The binder covered a surface of the DUF1285 domain-containing protein from Microvenator marinus where helices, strands and loops brought aromatic and aliphatic side chains together beside a polar, charged rim. It was a 69-residue minibinder, built from two helices and a connecting loop. All structures and outcomes here came from computer prediction, and none was measured.

Target: MRKCAIDASDICLARGWSTRGRTLKEIDETLPEVVKNFLRKGAKLENITLHANGRWTHEGSPIENRNVAKAFHRHIDRTQGGTWVIHMAPYTYPIEVEDVGFFVERVSVDGNMLELDLLGETRLELDAAGLVFEEPDRLYIDLPNGYRARFLRSAYNTVMQYLDQDERGYVLDFGEKTYVLKPL

Starting binder: EEEEEEEAIEIAYQEMMIQAFISAVLKYNKHHDDDDMDDDELEKRLLKEAQKAFEKLVKELEKEMKKKE

The predicted pose of the binder on its target:
């Protein structure tokens, strides 16, 4: 099978990775040794990209199998050196991330709390202190694990029902509480 | 000379490991249905496919090494 037209040198230059023994940037030394050796030898790394809308592509073509996408969402991580990866031991595969690595797919009411369903089927309570609104229409939440998630359209619309604006900025009204969101 | 051949074999194994993972993912993406699956089972199947892909590449390397004899 022939590889996609995008070669490893284009990908590595965009990411600062080494290609074919000559590089503008150093390889992330916190990657596993097998991956670093692969990149040092200039071998082609097929592009996997997580887009700002939560969808995945391989060499520009959509990855449409929902189980594969779920596995990717559940195994996305970042090295200490800042490289986004899919980690499914013993494999670690570097990827491109356009915006954020995590996404809120749905928000629902659970008693007196709002619950978040993330892509990859992780569920957690909404903590309003972590909400960040970036005009005109981007809503994020800082997660307990230190990563940022972006609200997808349906989840965004649900949260906006409880979001208001006053002289302090954006406020979240739910139940009998009001939270002032962090400024950008 | 013997050291150079051992390094080349190790490099080939490293490349096969990376290729086995992406090959297994792409094969699964194309050839398995989209029915919802337990996460642990899905991970097991992907890793099993990656192991199969790796073993196939190793067999091809071993054939090539035999041709050098």
């Amino acid at each position: 099978m022939r590889k996609c037209a995008i070669d490893a040198s284009d990908i590595c230059l965009a990411r600062g990775w080494s290609t074919r023994g000559r590089t503008l940037k150093e390889i992330d030394e916190t990657l596993p040794e097998v991956v670093k050796n692969f990149l040092r030898k200039g071998a082609k790394l097929e592009n996997i990209t997580l887009h700002a809308n939560g969808r995945w592509t391989h060499e520009g073509s959509p990855i449409e199998n929902r189980n594969v996408a779920k596995a990717f969402h559940r195994h996305i991580d970042r090295t200490q050196g800042g490289t986004w990866v899919i980690h499914m031991a013993p494999y670690t595969y570097p990827i491109e991330v356009e915006d954020v690595g995590f996404f809120v797919e749905r928000v629902s009411v659970d008693g007196n709390m709002l619950e978040l369903d993330l892509l990859g089927e992780t569920r957690l309570e909404l903590d309003a202190a972590g909400l960040v609104f970036e005009e005109p229409d981007r809503l994020y939440i800082d997660l307990p694990n230190g990563y940022r998630a972006r609200f997808l359209r349906s989840a965004y619309n649900t949260v906006m029902q409880y979001l208001d604006q006053d002289e302090r900025g954006y406020v979240l009204d739910f139940g009998e509480k009001t939270y002032v969101l962090k400024p950008l | 000379e013997e050291e150079e051949e051992e390094e080349a074999i190790e490099i080939a194994y490293q490349e096969m490991m990376i290729q086995a993972f992406i090959s297994a993912v792409l094969k699964y993406n194309k050839h398995h249905d989209d029915d919802d699956m337990d996460d642990d089972e899905l991970e097991k199947r992907l890793l099993k496919e990656a192991q199969k892909a790796f073993e196939k590449l190793v067999k091809e390397l071993e054939k090539e090494m035999k041709k050098k004899e």

Each mutant was made from the best design so far, called the working design, and compared with it. Mutations always refer to the binder.

The first mutant carried I22N. I22, in the first helix, lay against the target's E46, I48, H58 and Y93. With I22N, the binder was predicted to hold the target far less firmly. No reliable bound structure emerged, probably because a polar amide was a poor substitute for hydrocarbon in this largely nonpolar site.

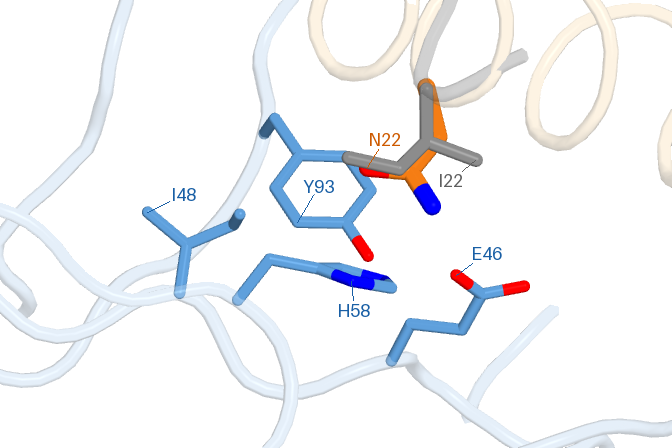
I22N beside the target's E46, I48, H58 and Y93, with the old side chain gray, the new one orange and target residues blue. Here and below, any dashes link polar atoms that lie close in one sampled model; only those that persist from model to model count as bonds in the text.

I22D placed a carboxylate at the same position. The predicted interaction suffered severely, and again the binder could not be placed with confidence. Burying a charge is costly, and the target's acidic E46 may have added repulsion. I22 stayed.

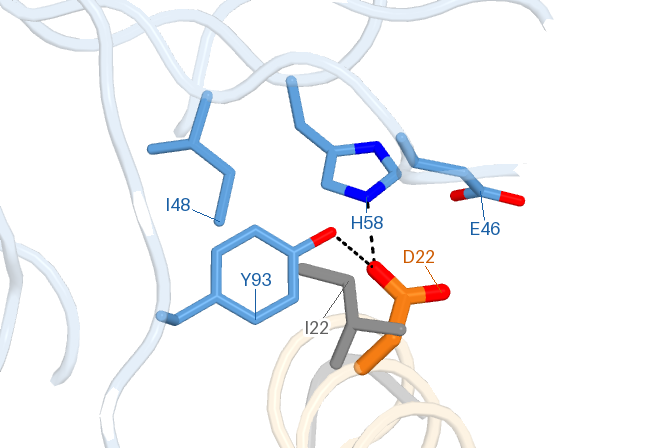
I22D with the target's E46, I48, H58 and Y93.

A8E changed a first-helix alanine that had no lasting contact with the target. The computed affinity came out about even with that of the working design. The glutamate found no partner either, presumably facing solvent, and was not kept.

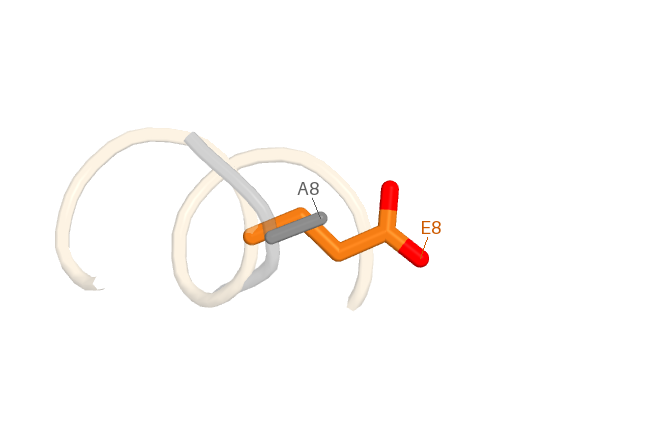
A8E, with no target residue near enough to be drawn.

L46K replaced a second-helix leucine that rested on the target's M88. The modelled binder held the target much less firmly and had no dependable pose. Methionine offers a greasy surface, with nothing to compensate a lysine's charge for the loss of water.

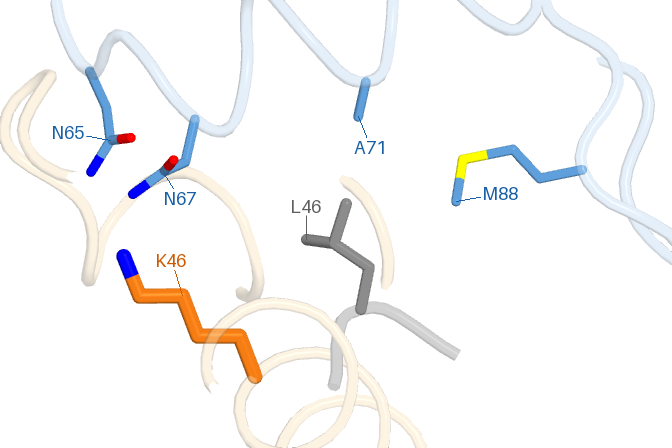
L46K with the target's N65, N67, A71 and M88.

L57D altered a residue farther along the second helix, one with no steady hold on the target. The predicted interaction benefited. D57 formed a salt bridge with the target's R15, and the binder's D39 gained contact with target K70, although binder N29 lost its contacts with target I63 and E64. The new charge pair plausibly explained the gain, and L57D entered the working design.

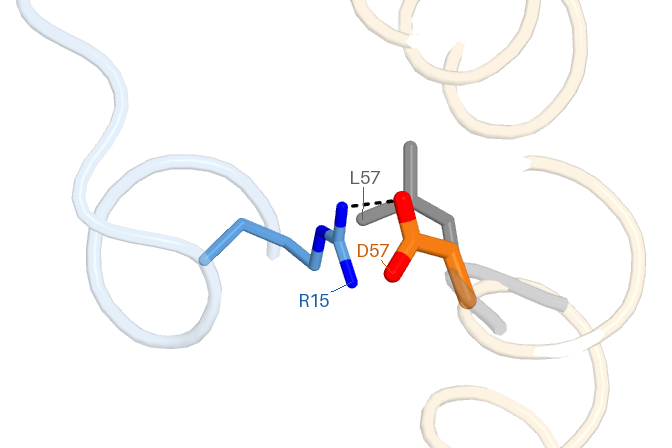
L57D with the target's R15.

E5L and V25I were made together in the first helix. E5 only grazed the target's R2 and C4, while V25 sat on its F72. The expected affinity came out roughly level. L5 made no stable contact, and I25 reached the target's V68 as well as F72. The site apparently had room for another methyl group, but the pair offered no advantage and was not retained.

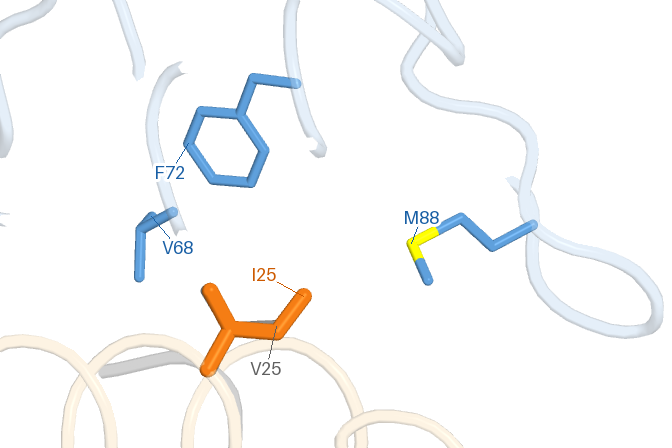
V25I with the target's V68, F72 and M88.

The next mutant combined L26M and A50Q. L26, in the first helix, touched the target's E46 and H58, and A50, in the second, touched its Y91. With these mutations, the binder was predicted to grip less firmly. M26 lay against the target's H58 and I63, and Q50 hydrogen-bonded to Y91, but the binder's I11, Q14 and M17 lost interactions with target K41, N37 and P90, respectively. Either longer side chain could have nudged the first helix out of place.

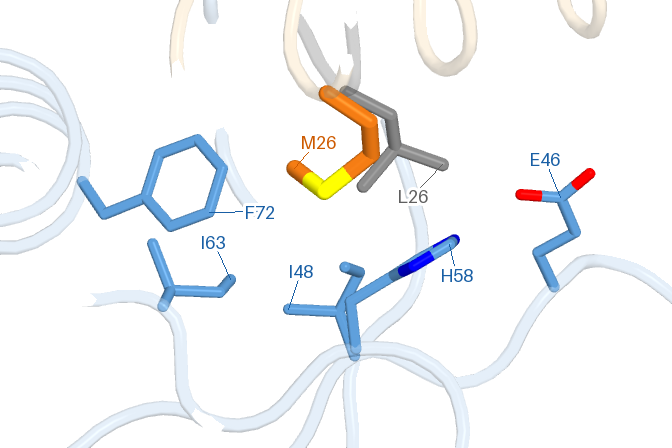
L26M with the target's E46, I48, H58, I63 and F72.

A8L was paired with Y28K. A8 now brushed the target's D7 and A8, while Y28, late in the first helix, lay across its N65, N67 and V68. The modelled interaction suffered. L8 had no steady partner, and K28 kept the V68 contact and made a backbone hydrogen bond with N65. Losing the broad aromatic ring was a likely cause, though the two mutations were not tested separately.

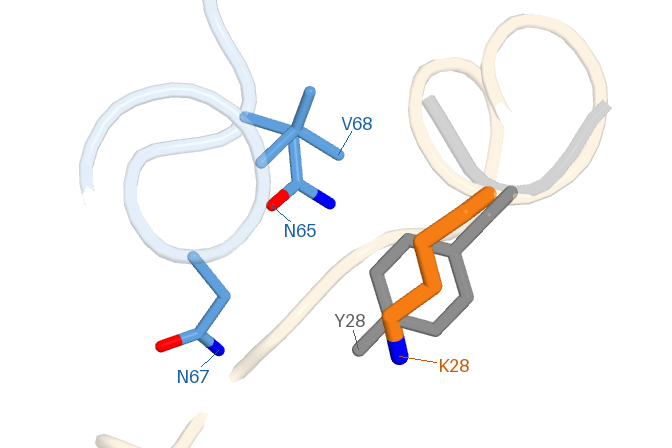
Y28K with the target's N65, N67 and V68.

V25N and E60K changed the valine on the target's F72 and a second-helix glutamate with no regular target contact. The predicted affinity fell far behind, and no trustworthy complex was obtained. Since isoleucine had been tolerated at position 25, a polar amide against the phenyl ring was the more obvious suspect, but the charge reversal could also have contributed.

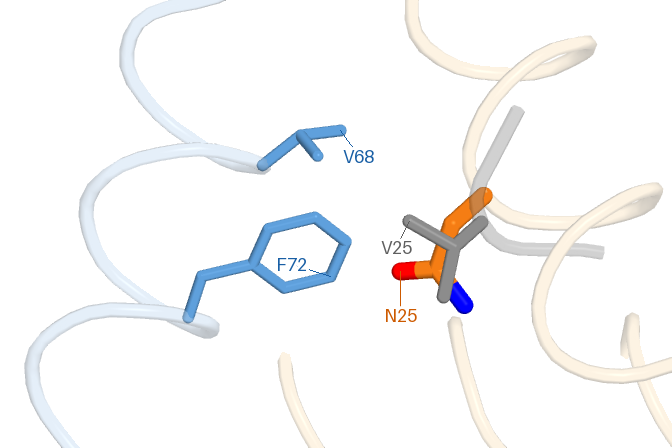
V25N with the target's V68 and F72.

Q19N and D39N came next. Q19, in the first helix, leaned on the target's W17 and F38. D39, at the start of the second, formed salt bridges with the target's K70 and R74 but also lay near its acidic E121. With this pair, the binder held the target more firmly in the prediction. N19 scarcely reached F38, whereas N39 stayed against K70 and R74 and hydrogen-bonded to K70 and E121. A neutral amide can bond with neighbors of either charge, so relief of repulsion may have outweighed the lost salt bridges. Neither mutation was tested alone, and both joined the working design.

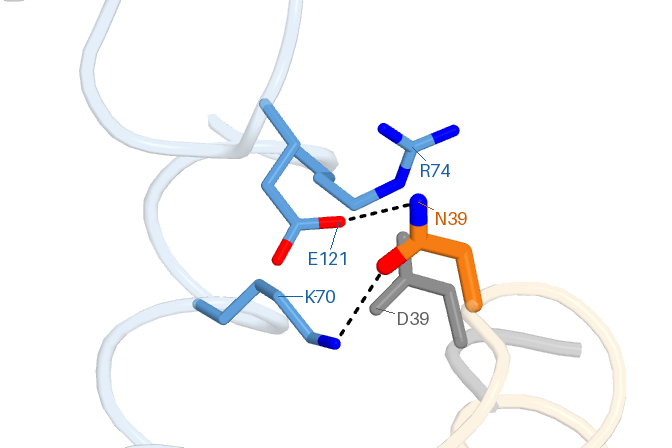
D39N with the target's K70, R74 and E121.

M17L and I22V trimmed two first-helix residues. M17 touched the target's P90 and Y91, and I22 at this stage touched its E46, I48 and Y93. The computed interaction suffered. L17 retained only Y91 and V22 only Y93. Both replacements were hydrophobic, which suggested that reach mattered as well as greasiness, though their shares of the loss were unknown.

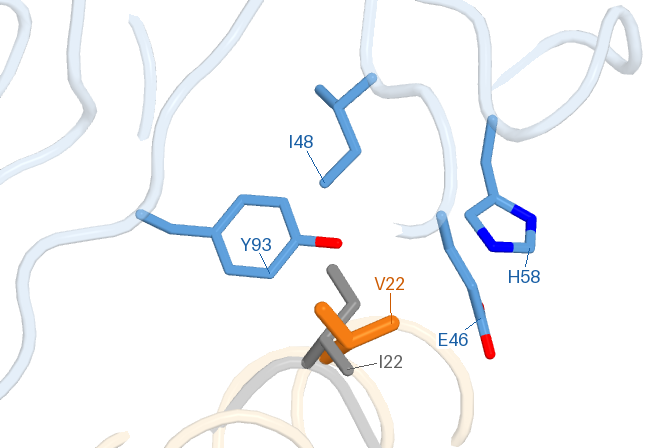
I22V with the target's E46, I48, H58 and Y93.

Another mutant carried I11Q and N29R, both in the first helix. I11 lay against the target's K41, and N29 nestled against its N65, hydrogen-bonding to that residue's backbone. The modelled affinity came out far behind. Q11 still touched K41, but R29 merely skimmed the target's H58, V68 and nearby loop. The N29 hydrogen bond disappeared, as did backbone bonds from the binder's H32 and D33 to N65, although others formed nearby. Arginine was probably too long for this close fit, but I11Q could not be excluded as a cause.

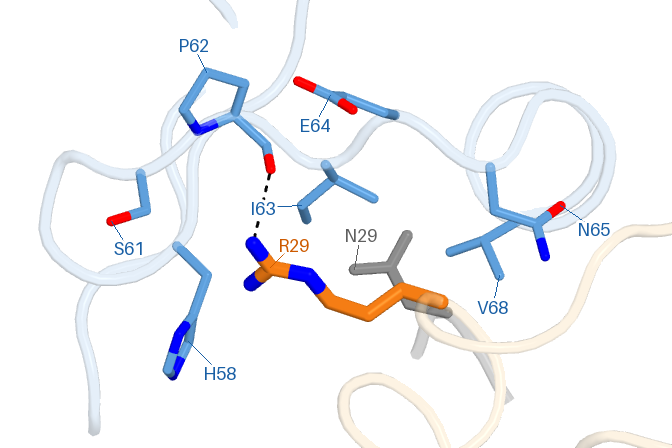
N29R with the target's H58, S61, P62, I63, E64, N65 and V68.

L46I exchanged the leucine on the target's M88 for its isomer. The binder was expected to hold the target less firmly. I46 still touched M88, while the binder's Y28, D33 and D34 rearranged their contacts around target N65 and N67. Isoleucine branches closer to the backbone and may have fitted less well between the helices, but the contacts gave no clear explanation.

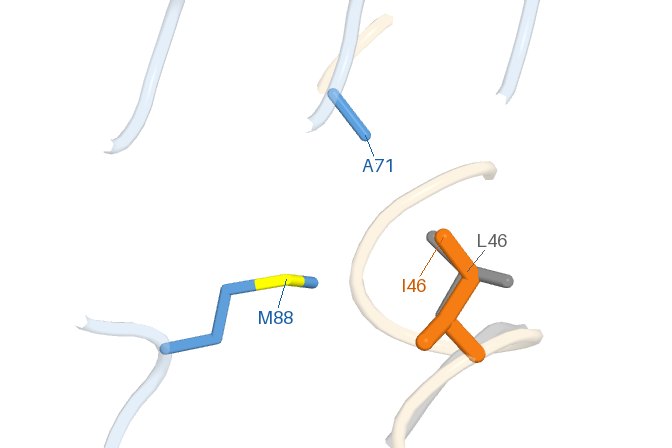
L46I with the target's A71 and M88.

N39E and L46N were introduced together. N39 sat among the target's K70, R74 and E121, and L46 covered its M88. The predicted interaction suffered heavily, leaving no credible bound arrangement. Glutamate would have restored a negative charge near E121, and asparagine would have removed nonpolar packing at an already sensitive position. Either or both could have been responsible.

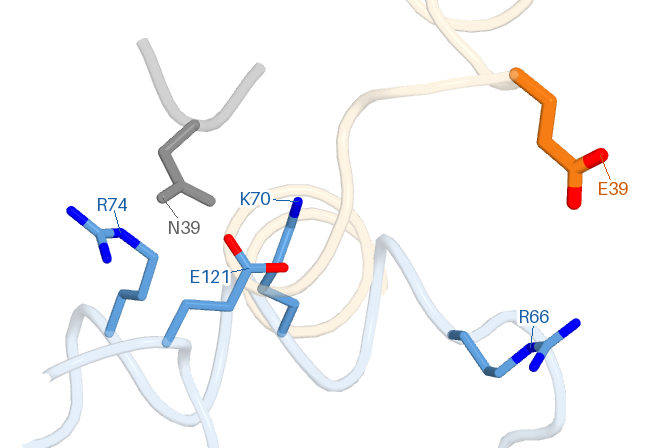
N39E with the target's R66, K70, R74 and E121.

N19G removed a side chain that only glanced off the target's F38. The computed affinity came out about even. Glycine made no lasting contact, so the asparagine seemed to contribute little directly. The working design nevertheless kept N19.

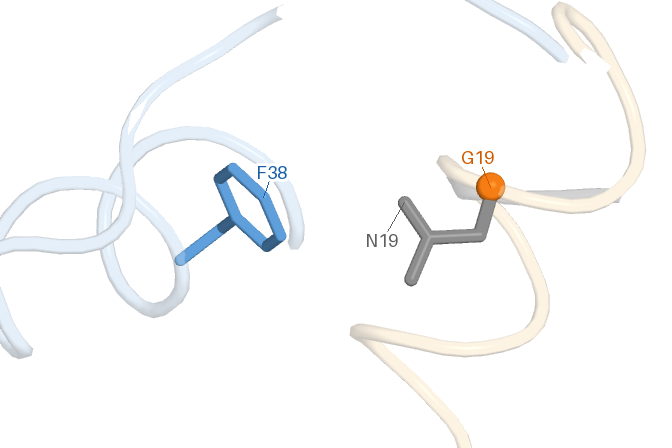
N19G with the target's F38.

L26F enlarged the leucine resting on the target's H58. With L26F, the modelled binder held the target less firmly. F26 touched the target's I48 and I63 in addition to H58, so the loss was not evident from the contacts. Taken with the mutant containing L26M, the result suggested that leucine's shape suited this site better than a longer or bulkier group.

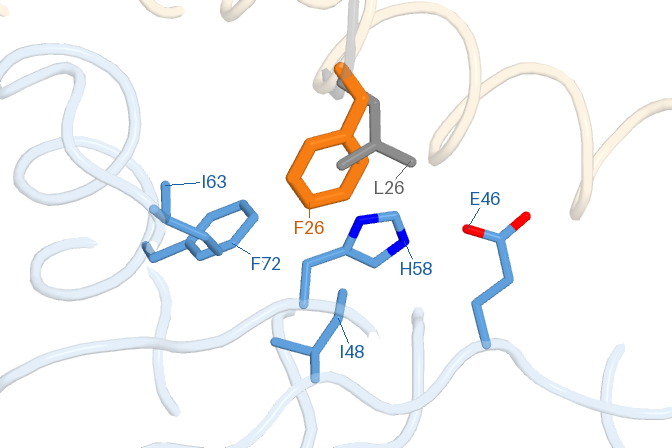
L26F with the target's E46, I48, H58, I63 and F72.

D36K reversed a charge in the binder's loop, where D36 formed a salt bridge with the target's K70 and lay near its E121. The predicted interaction suffered. K36 hardly reached E121, the salt bridge was gone, and the neighboring binder residue M37 lost its backbone hydrogen bond with target N67. The loop apparently gained more from pairing with a basic residue than it paid for being near an acidic one.

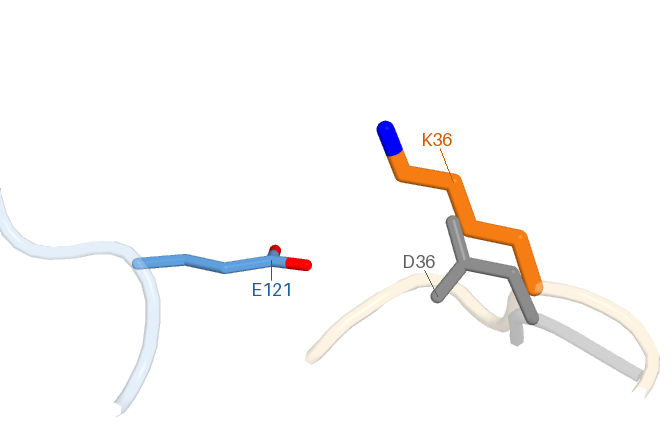
D36K with the target's E121.

Q14S was combined with L42F. Q14, in the first helix, touched the target's V34 and hydrogen-bonded to its N37, while L42, in the second, rested on its N67 and A71. The predicted affinity came out ahead. S14 preserved both interactions, and F42 extended to the target's V68, which the binder's Y28 no longer touched. The binder's M17 also reached target V34, and its I22 regained target H58. The ring may have filled space while the smaller serine let the first helix settle, but neither effect was isolated. Both mutations were kept.

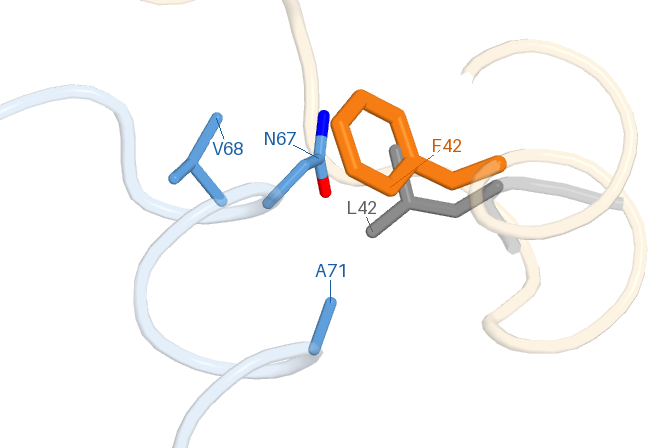
L42F with the target's N67, V68 and A71.

That mutant was the best design overall. It carried Q14S, Q19N, D39N, L42F and L57D, had a confidently modelled interface, and was predicted to bind far more strongly than the starting binder.

Final binder: EEEEEEEAIEIAYSEMMINAFISAVLKYNKHHDDDDMDNDEFEKRLLKEAQKAFEKDVKELEKEMKKKE

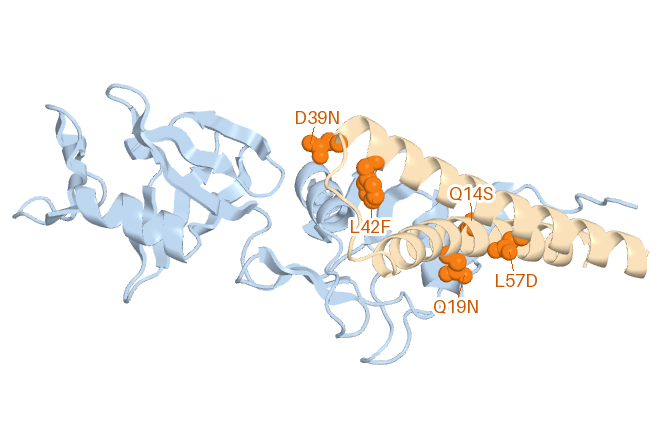
The final complex, with the target pale blue, the binder pale orange and the side chains that differ from the start shown as orange spheres.

On this target, the predictions favored a well-fitted hydrophobic center. The binder's M17, I18, F21, I22, V25 and L26 covered the target's V34, F38, I48, H58, F72, M88, Y91 and Y93, while binder L46, L47 and A50 closed over target M88 and Y91. Isoleucine was preferred at binder position 22 and leucine at 26 and 46, and position 25 accepted valine or isoleucine. Phenylalanine at 42, accompanied by serine at 14, suited the best design.

At the rim, the predictions favored short polar side chains on the binder: asparagine at 29 for the target's loop backbone, aspartate at 36 for its K70 or, in the final model, R66, and, on evidence from paired mutations, a neutral amide at 39 between its R74 and E121. Aspartate was also favored at 57, although its salt bridge with target R15 was not among the final model's contacts. Binder positions 8 and 19 appeared to contribute little. The changes to avoid were polar or charged groups at 22, 46 and probably 25, extra bulk at 26, lysine at 36 and, less certainly, lysine at 28 or arginine at 29.